# Fitting a nanobody to a FimD/PapC C-terminal domain

A binder at this site has to cover exposed hydrophobic side chains while accommodating the charged groups beside them. The target is a FimD/PapC C-terminal domain-containing protein from Enterobacteriaceae, and the site combines loops bearing leucine, proline and aspartate with neighbouring strands. The structures are all predicted, and each effect on binding is a computed judgement of the modelled interface rather than a measurement.

Target sequence: MADFNTRVGRRVLMTLLYRGLPVPFGAEAKLKEGGSGIVGDDGQVYLTGVPEEGEISVAWSGAKQCTVHYHLAEQPEGASIIMQEEECH

Starting nanobody: QVQLQESGGGLVQAGGSLRLSCAASGTTISNYILGWYRQAPGKEREFVATITRSGRTYYADSVKGRFTISRDNAKNTVYLQMNSLKPEDTAVYYCAVFNPYSPYYYDDADYWGQGTQVTVSS

This is the structural model for those sequences.
Amino acid sequence: MADFNTRVGRRVLMTLLYRGLPVPFGAEAKLKEGGSGIVGDDGQVYLTGVPEEGEISVAWSGAKQCTVHYHLAEQPEGASIIMQEEECH
Amino acid sequence: QVQLQESGGGLVQAGGSLRLSCAASGTTISNYILGWYRQAPGKEREFVATITRSGRTYYADSVKGRFTISRDNAKNTVYLQMNSLKPEDTAVYYCAVFNPYSPYYYDDADYWGQGTQVTVSS
């Protein structure tokens, strides 16, 4: 049985919130493992290769502004993208 | 001159419902994130709910499942439907308008309402 969880990771559409507000359009979300995404409308960022739990640094204007500590929720069998809200601190 | 005017507050028994309205003038709300905040005596103002330009909603844990924020861009108004009210919900409720491109976006709202008192008796 091959286990590719740490190498393949999950596909996640995260909604990032800071103090009850969406993180702004254009912010960069970086996984500790090196993947990244750009935050779109309503604080949403699409990330691939996401470990089951970890840390994401979120910055806008090129500076670190907040950090997400996440644990991916279980999804129904067959779900291809995890959709999850996260508080950024 | 931008004004936000809350209405719909008052005294209600625990378990009851109220609907707050906040009408804006001097600006159009369609391009903004809208929110409701509350402040109980002697406490800091706290987040209750926000609604984005696209209609996504976010709630404080203490109100999830009981409160619903909505917006009506044609009437330039944001609403807070409050069901299953508890004495702990007693506070002055403020509506707020946020421009996500403002340099002060996370520090303060662009505009605040005057506040409306909600009192929930046991």

Numbering runs sequentially along each chain, without an antibody scheme. Every swap is in the nanobody, and each mutant is compared with the template, the best design so far.

## Tyr104→Asn

Tyr104→Asn leaves predicted binding about the same. Neither side chain at this CDR3 position touches the target steadily, so the starting design remains the template.

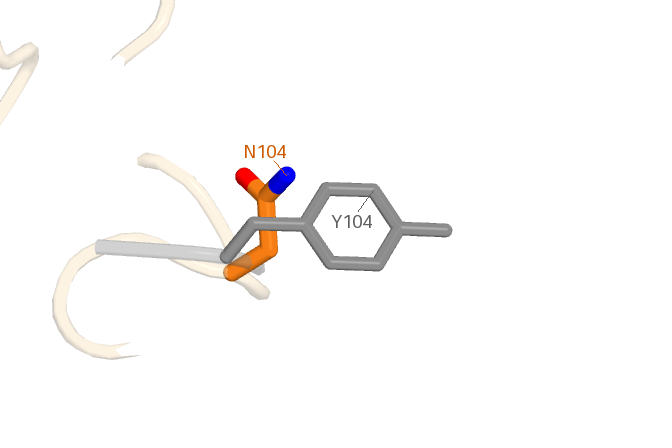
Tyr104→Asn has no target residue near enough to draw; close-ups show old side chains gray, new ones orange and target residues blue. Only one of the repeated predictions is pictured each time, with dashes for its possible hydrogen bonds; the text goes by what most predictions agree on, which may be fewer bonds.

## Tyr58→Ser/Phe98→Tyr/Tyr105→Leu

Tyr58→Ser/Phe98→Tyr/Tyr105→Leu has a neutral predicted effect and is set aside. In CDR2, Tyr58 lies against target Thr15, Leu17, Pro22 and Glu85, whereas serine only hydrogen-bonds to Glu85. In CDR3, Tyr98 and Leu105 still reach target Leu21, but leucine gives up Pro24 and a bond to the Pro22 backbone. Binder Arg56 picks up target Thr15, perhaps compensating.

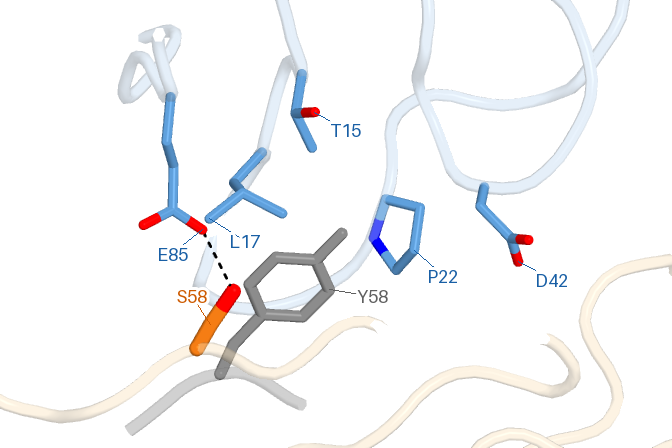
Tyr58→Ser with target Thr15, Leu17, Pro22, Asp42 and Glu85.

## Ile33→Tyr

With Ile33→Tyr, predicted binding holds level, and isoleucine stays. This CDR1 residue rests on target Pro22; tyrosine also reaches Leu21 and hydrogen-bonds to Asp42. Binder Thr52 and Arg56 lose their packing on that aspartate, so the gains may amount to an exchange.

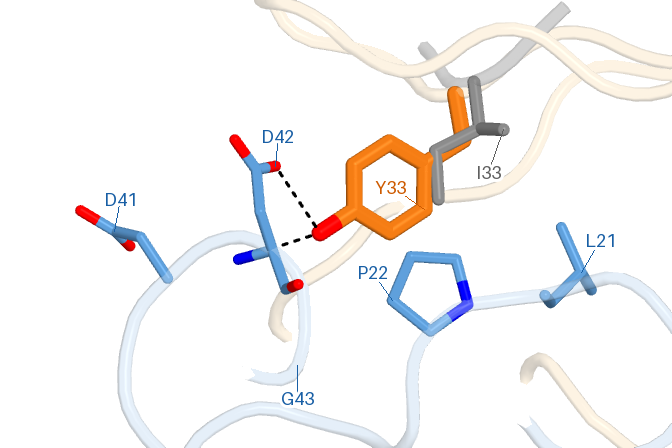
Ile33→Tyr with target Leu21, Pro22, Asp41, Asp42 and Gly43.

## Thr52→Ile

Thr52→Ile makes no appreciable predicted difference and is dropped. Isoleucine in CDR2 sits against target Pro22 and Asp42, but Asp42 loses its hydrogen bonds from binder positions 52 and 54. New salt bridges, from binder Arg53 to Asp42 and Arg56 to target Glu85, may offset that.

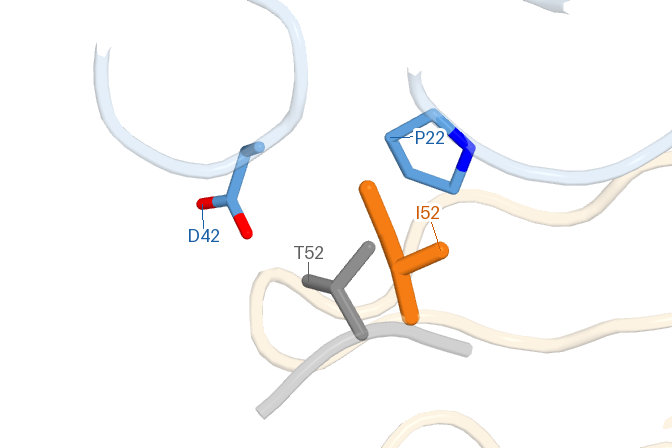
Thr52→Ile with target Pro22 and Asp42.

## Ser54→Gly

Predicted binding is unmoved by Ser54→Gly, so serine stays. Its hydrogen bond from CDR2 to target Asp42 gives way to a glancing contact, while binder Tyr106 gains a bond to the target's Val23 backbone. The serine's bond seems dispensable.

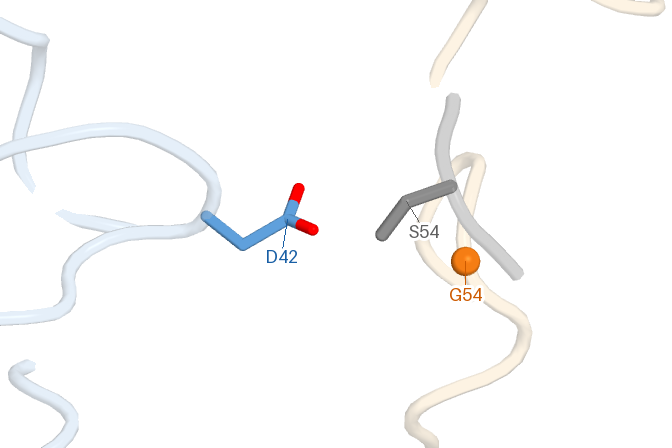
Ser54→Gly with target Asp42.

## Tyr58→Asp

Tyr58→Asp is also predicted to be neutral and is not kept. It gives up the ring's broad packing and places a negative charge near target Glu87. Compensation may come from binder Arg56 pairing with target Glu85 and binder Tyr101 engaging target Phe25 and Asp41.

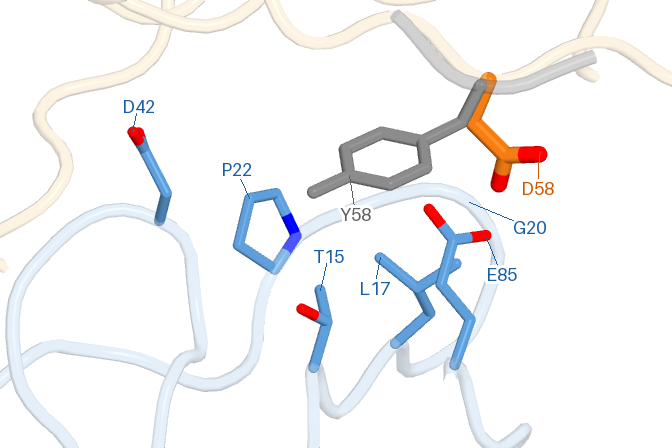
Tyr58→Asp with target Thr15, Leu17, Gly20, Pro22, Asp42 and Glu85.

## Phe98→Tyr

On its own, Phe98→Tyr has no clear predicted effect, and the template stands. Either ring leans on target Leu21, and the hydroxyl finds no target partner. Binder Thr50, Thr52 and Tyr101 add packing without evident benefit.

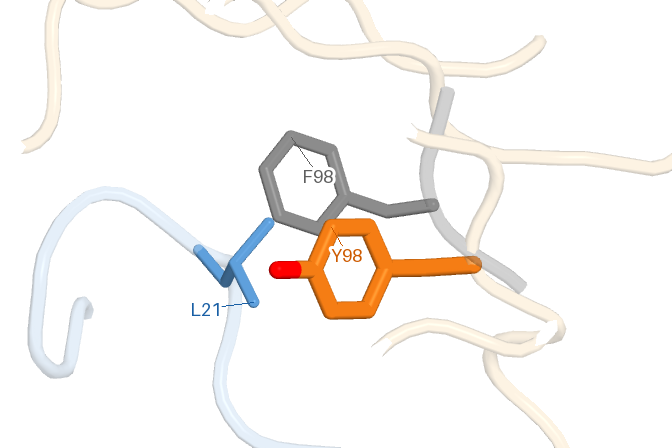
Phe98→Tyr with target Leu21.

## Thr28→Asn

Thr28→Asn leaves predicted binding where it was and is discarded. This CDR1 position has no lasting target contact with either side chain.

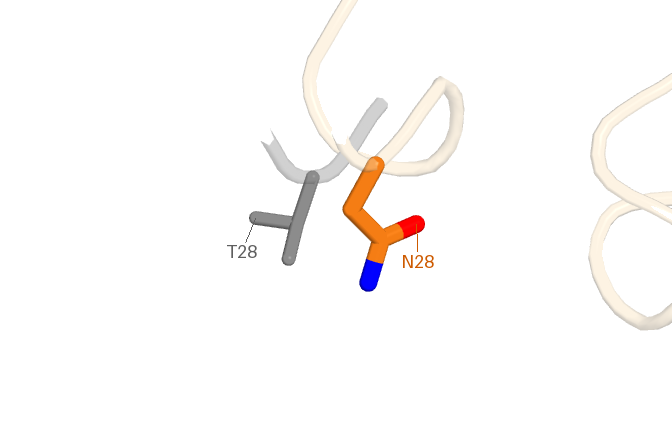
Thr28→Asn, with no target residue near enough to draw.

## Ser102→Asp/Tyr106→Phe/Asp108→Tyr

The predicted effect of Ser102→Asp/Tyr106→Phe/Asp108→Tyr is neutral, so none is retained. Of these CDR3 positions, only 106 engages the target steadily. Phenylalanine keeps tyrosine's packing on target Tyr18, Pro24 and Trp60 and adds Leu21, though a backbone bond to Arg19 disappears. The hydroxyl appears unnecessary.

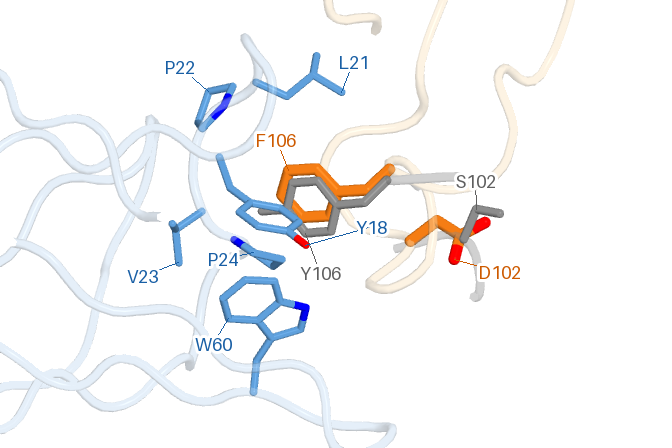
Tyr106→Phe and Ser102→Asp with target Tyr18, Leu21, Pro22, Val23, Pro24 and Trp60.

## Ser54→Arg

Ser54→Arg is predicted neither to boost nor to diminish binding, and serine remains. Arginine trades the hydrogen bond to target Asp42 for packing and a salt bridge with Asp41, apparently an even exchange on this acidic loop.

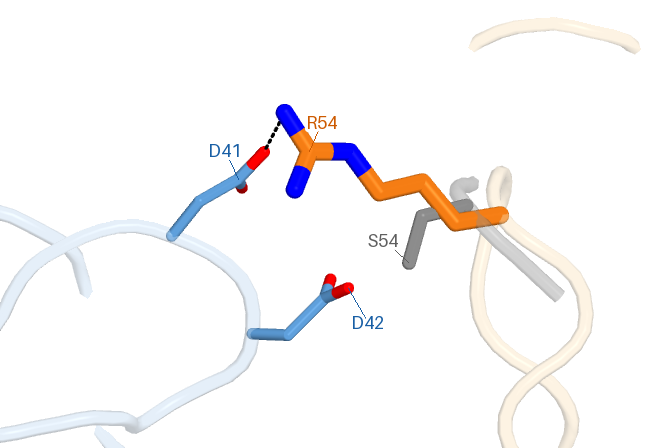
Ser54→Arg with target Asp41 and Asp42.

## Ile33→Val/Arg56→Tyr/Pro100→Glu

Ile33→Val/Arg56→Tyr/Pro100→Glu gives no predicted change and is left behind. Valine loses target Pro22 and merely brushes Leu21, Tyr56 lies on target Asp42 as arginine did, and position 100 in CDR3 stays unengaged. Binder Tyr105 also loses target Pro24 and its bond to Pro22. The contacts do not explain why these losses are tolerated.

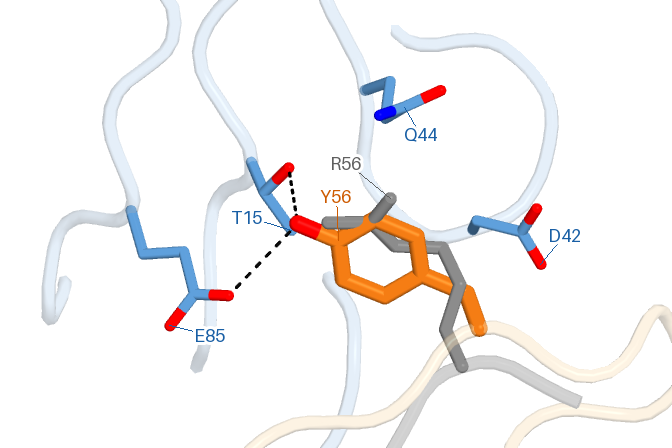
Arg56→Tyr with target Thr15, Asp42, Gln44 and Glu85.

## Thr50→Ser

Thr50→Ser is predicted to boost binding and becomes the template. Serine preserves the hydrogen bond from CDR2 to the backbone of target Gly20, and binder Thr52 now meets target Pro22. Shedding a methyl group may let the loop sit more comfortably, although the same Thr52 contact brought no gain with Phe98→Tyr.

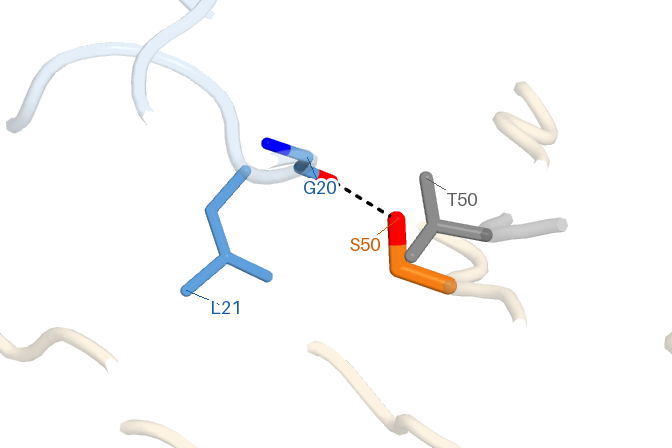
Thr50→Ser with target Gly20 and Leu21.

## Ser54→Leu/Tyr101→Asp/Tyr104→Phe

For Ser54→Leu/Tyr101→Asp/Tyr104→Phe, the predicted effect is negative, and the template is kept. There, Ser54 bonds to target Asp42, Tyr101 in CDR3 lies on target Phe25 and bonds to Asp41, and Tyr104 has no steady partner. The mutant cannot be placed reliably on the target, and no single swap can be blamed.

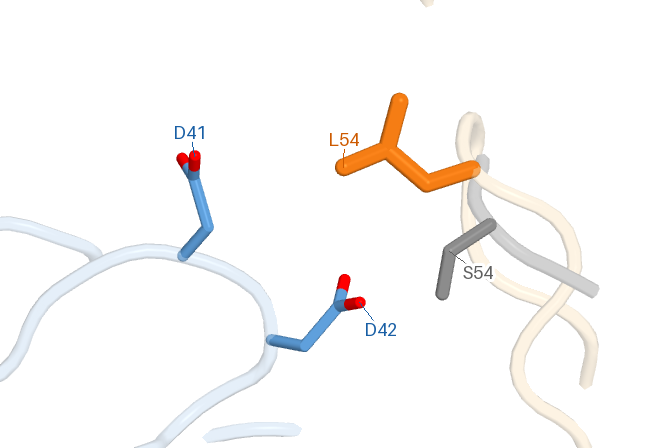
Ser54→Leu with target Asp41 and Asp42.

## Tyr101→Ser

Tyr101→Ser alone is predicted to diminish binding, so tyrosine stays. Serine holds neither target Phe25 nor Asp41, probably because it is too short. Losing this tyrosine may also have hurt the preceding mutant.

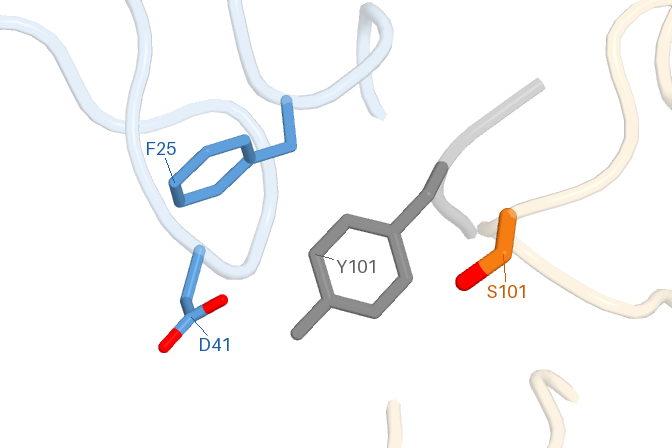
Tyr101→Ser with target Phe25 and Asp41.

## Ile33→Pro

Ile33→Pro has a strongly negative predicted effect and is rejected. Isoleucine rests on target Pro22, while the mutant has no dependable docked arrangement. Since tyrosine and, in combination, valine were tolerated, the likely trouble is proline's constrained backbone and missing amide hydrogen.

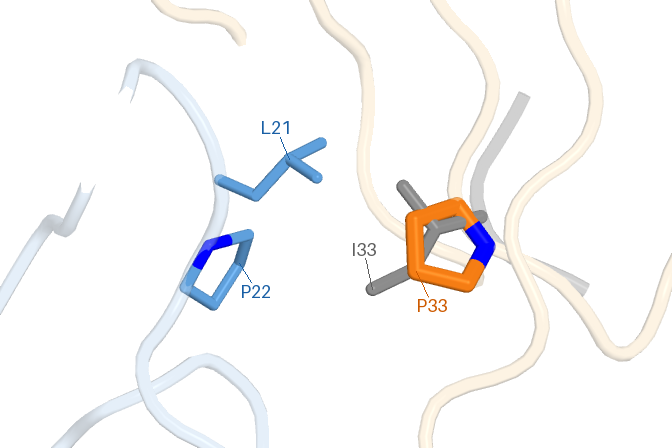
Ile33→Pro with target Leu21 and Pro22.

## Thr28→Asp/Tyr58→Phe/Ser102→Asn

Thr28→Asp/Tyr58→Phe/Ser102→Asn is predicted to boost binding, and all three enter the template. Tyr58 rests only on target Leu17 in the Ser50 design, whereas phenylalanine covers Thr15, Leu17, Pro22 and Glu85. Asp28 has no steady contact, and Asn102 loses serine's faint touch on target Pro24. Binder Arg56 and the Pro103 backbone gain hydrogen bonds to target Thr15 and Trp60, respectively, while binder Thr52 leaves Pro22. Phe58 is a plausible contributor, but its effect is not isolated.

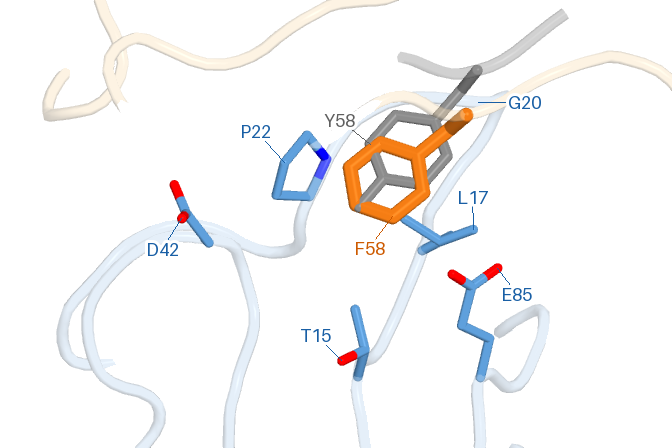
Tyr58→Phe with target Thr15, Leu17, Gly20, Pro22, Asp42 and Glu85.

## Ser54→Asp

Ser54→Asp is predicted to diminish binding sharply and is not adopted. A carboxylate replaces the hydrogen-bond donor beside target Asp42, and binder Thr52 loses its bond to Asp42 too. Glycine and arginine were tolerated earlier, which points to charge repulsion more than the missing hydroxyl.

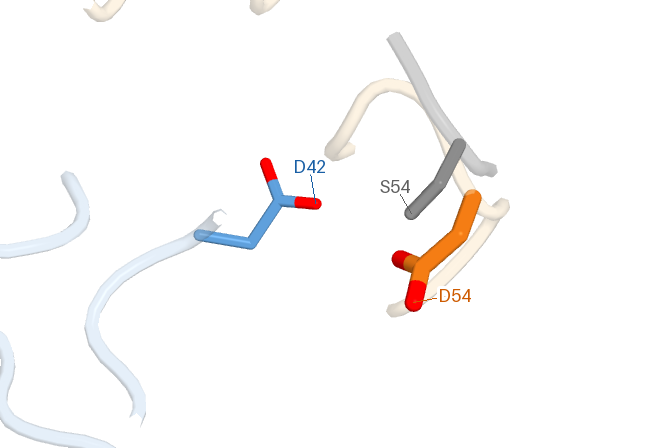
Ser54→Asp with target Asp42.

## Tyr106→Pro

For Tyr106→Pro, the predicted effect is positive, and the swap is kept. Proline retains the packing on target Tyr18, Pro24 and Trp60 and adds Leu21, despite forfeiting tyrosine's bonds to the Pro22 and Val23 backbone. Binder Asp107 gains a salt bridge to target Lys64, while binder Pro103 loses its bond to Trp60. Phenylalanine also reached Leu21 in a neutral mutant, so proline's compactness or stiffening of CDR3 may be what matters.

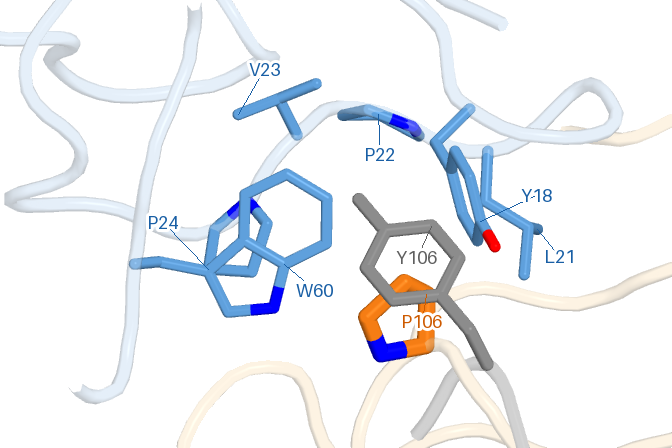
Tyr106→Pro with target Tyr18, Leu21, Pro22, Val23, Pro24 and Trp60.

## The resulting design and what the target wants

The best design carries Thr28→Asp/Thr50→Ser/Tyr58→Phe/Ser102→Asn/Tyr106→Pro. It is predicted to bind far better than the starting nanobody, with a confidently modelled interface.

Final nanobody: QVQLQESGGGLVQAGGSLRLSCAASGTDISNYILGWYRQAPGKEREFVASITRSGRTFYADSVKGRFTISRDNAKNTVYLQMNSLKPEDTAVYYCAVFNPYNPYYPDDADYWGQGTQVTVSS

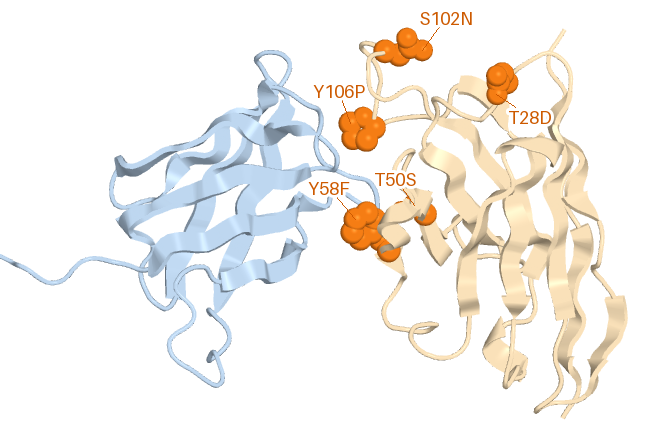
The final complex, with the target pale blue, the binder pale orange and side chains that differ from the start as orange spheres.

The predictions favor nonpolar cover for the target loop from Tyr18 to Pro24, supplied by binder Ile33, framework Phe47, Phe98, Tyr105 and Pro106, with Phe58 extending onto the adjoining strands. They prefer a small hydroxyl at binder position 50, facing target Gly20, and a compact proline at 106. Tyrosine at 101 is favored over serine, although its contacts are not steady across designs.

Around that core, the modelled interface pairs hydrogen-bond donors and complementary charges with the target: binder Ser54 with Asp42, Arg53 with Asp41, Arg56 with Thr15 and Glu85, and Asp107 with Lys64. Several contacts prove exchangeable, and extra ones alone do not reliably help. The predictions argue most strongly against a negative charge at binder position 54 and a proline at 33.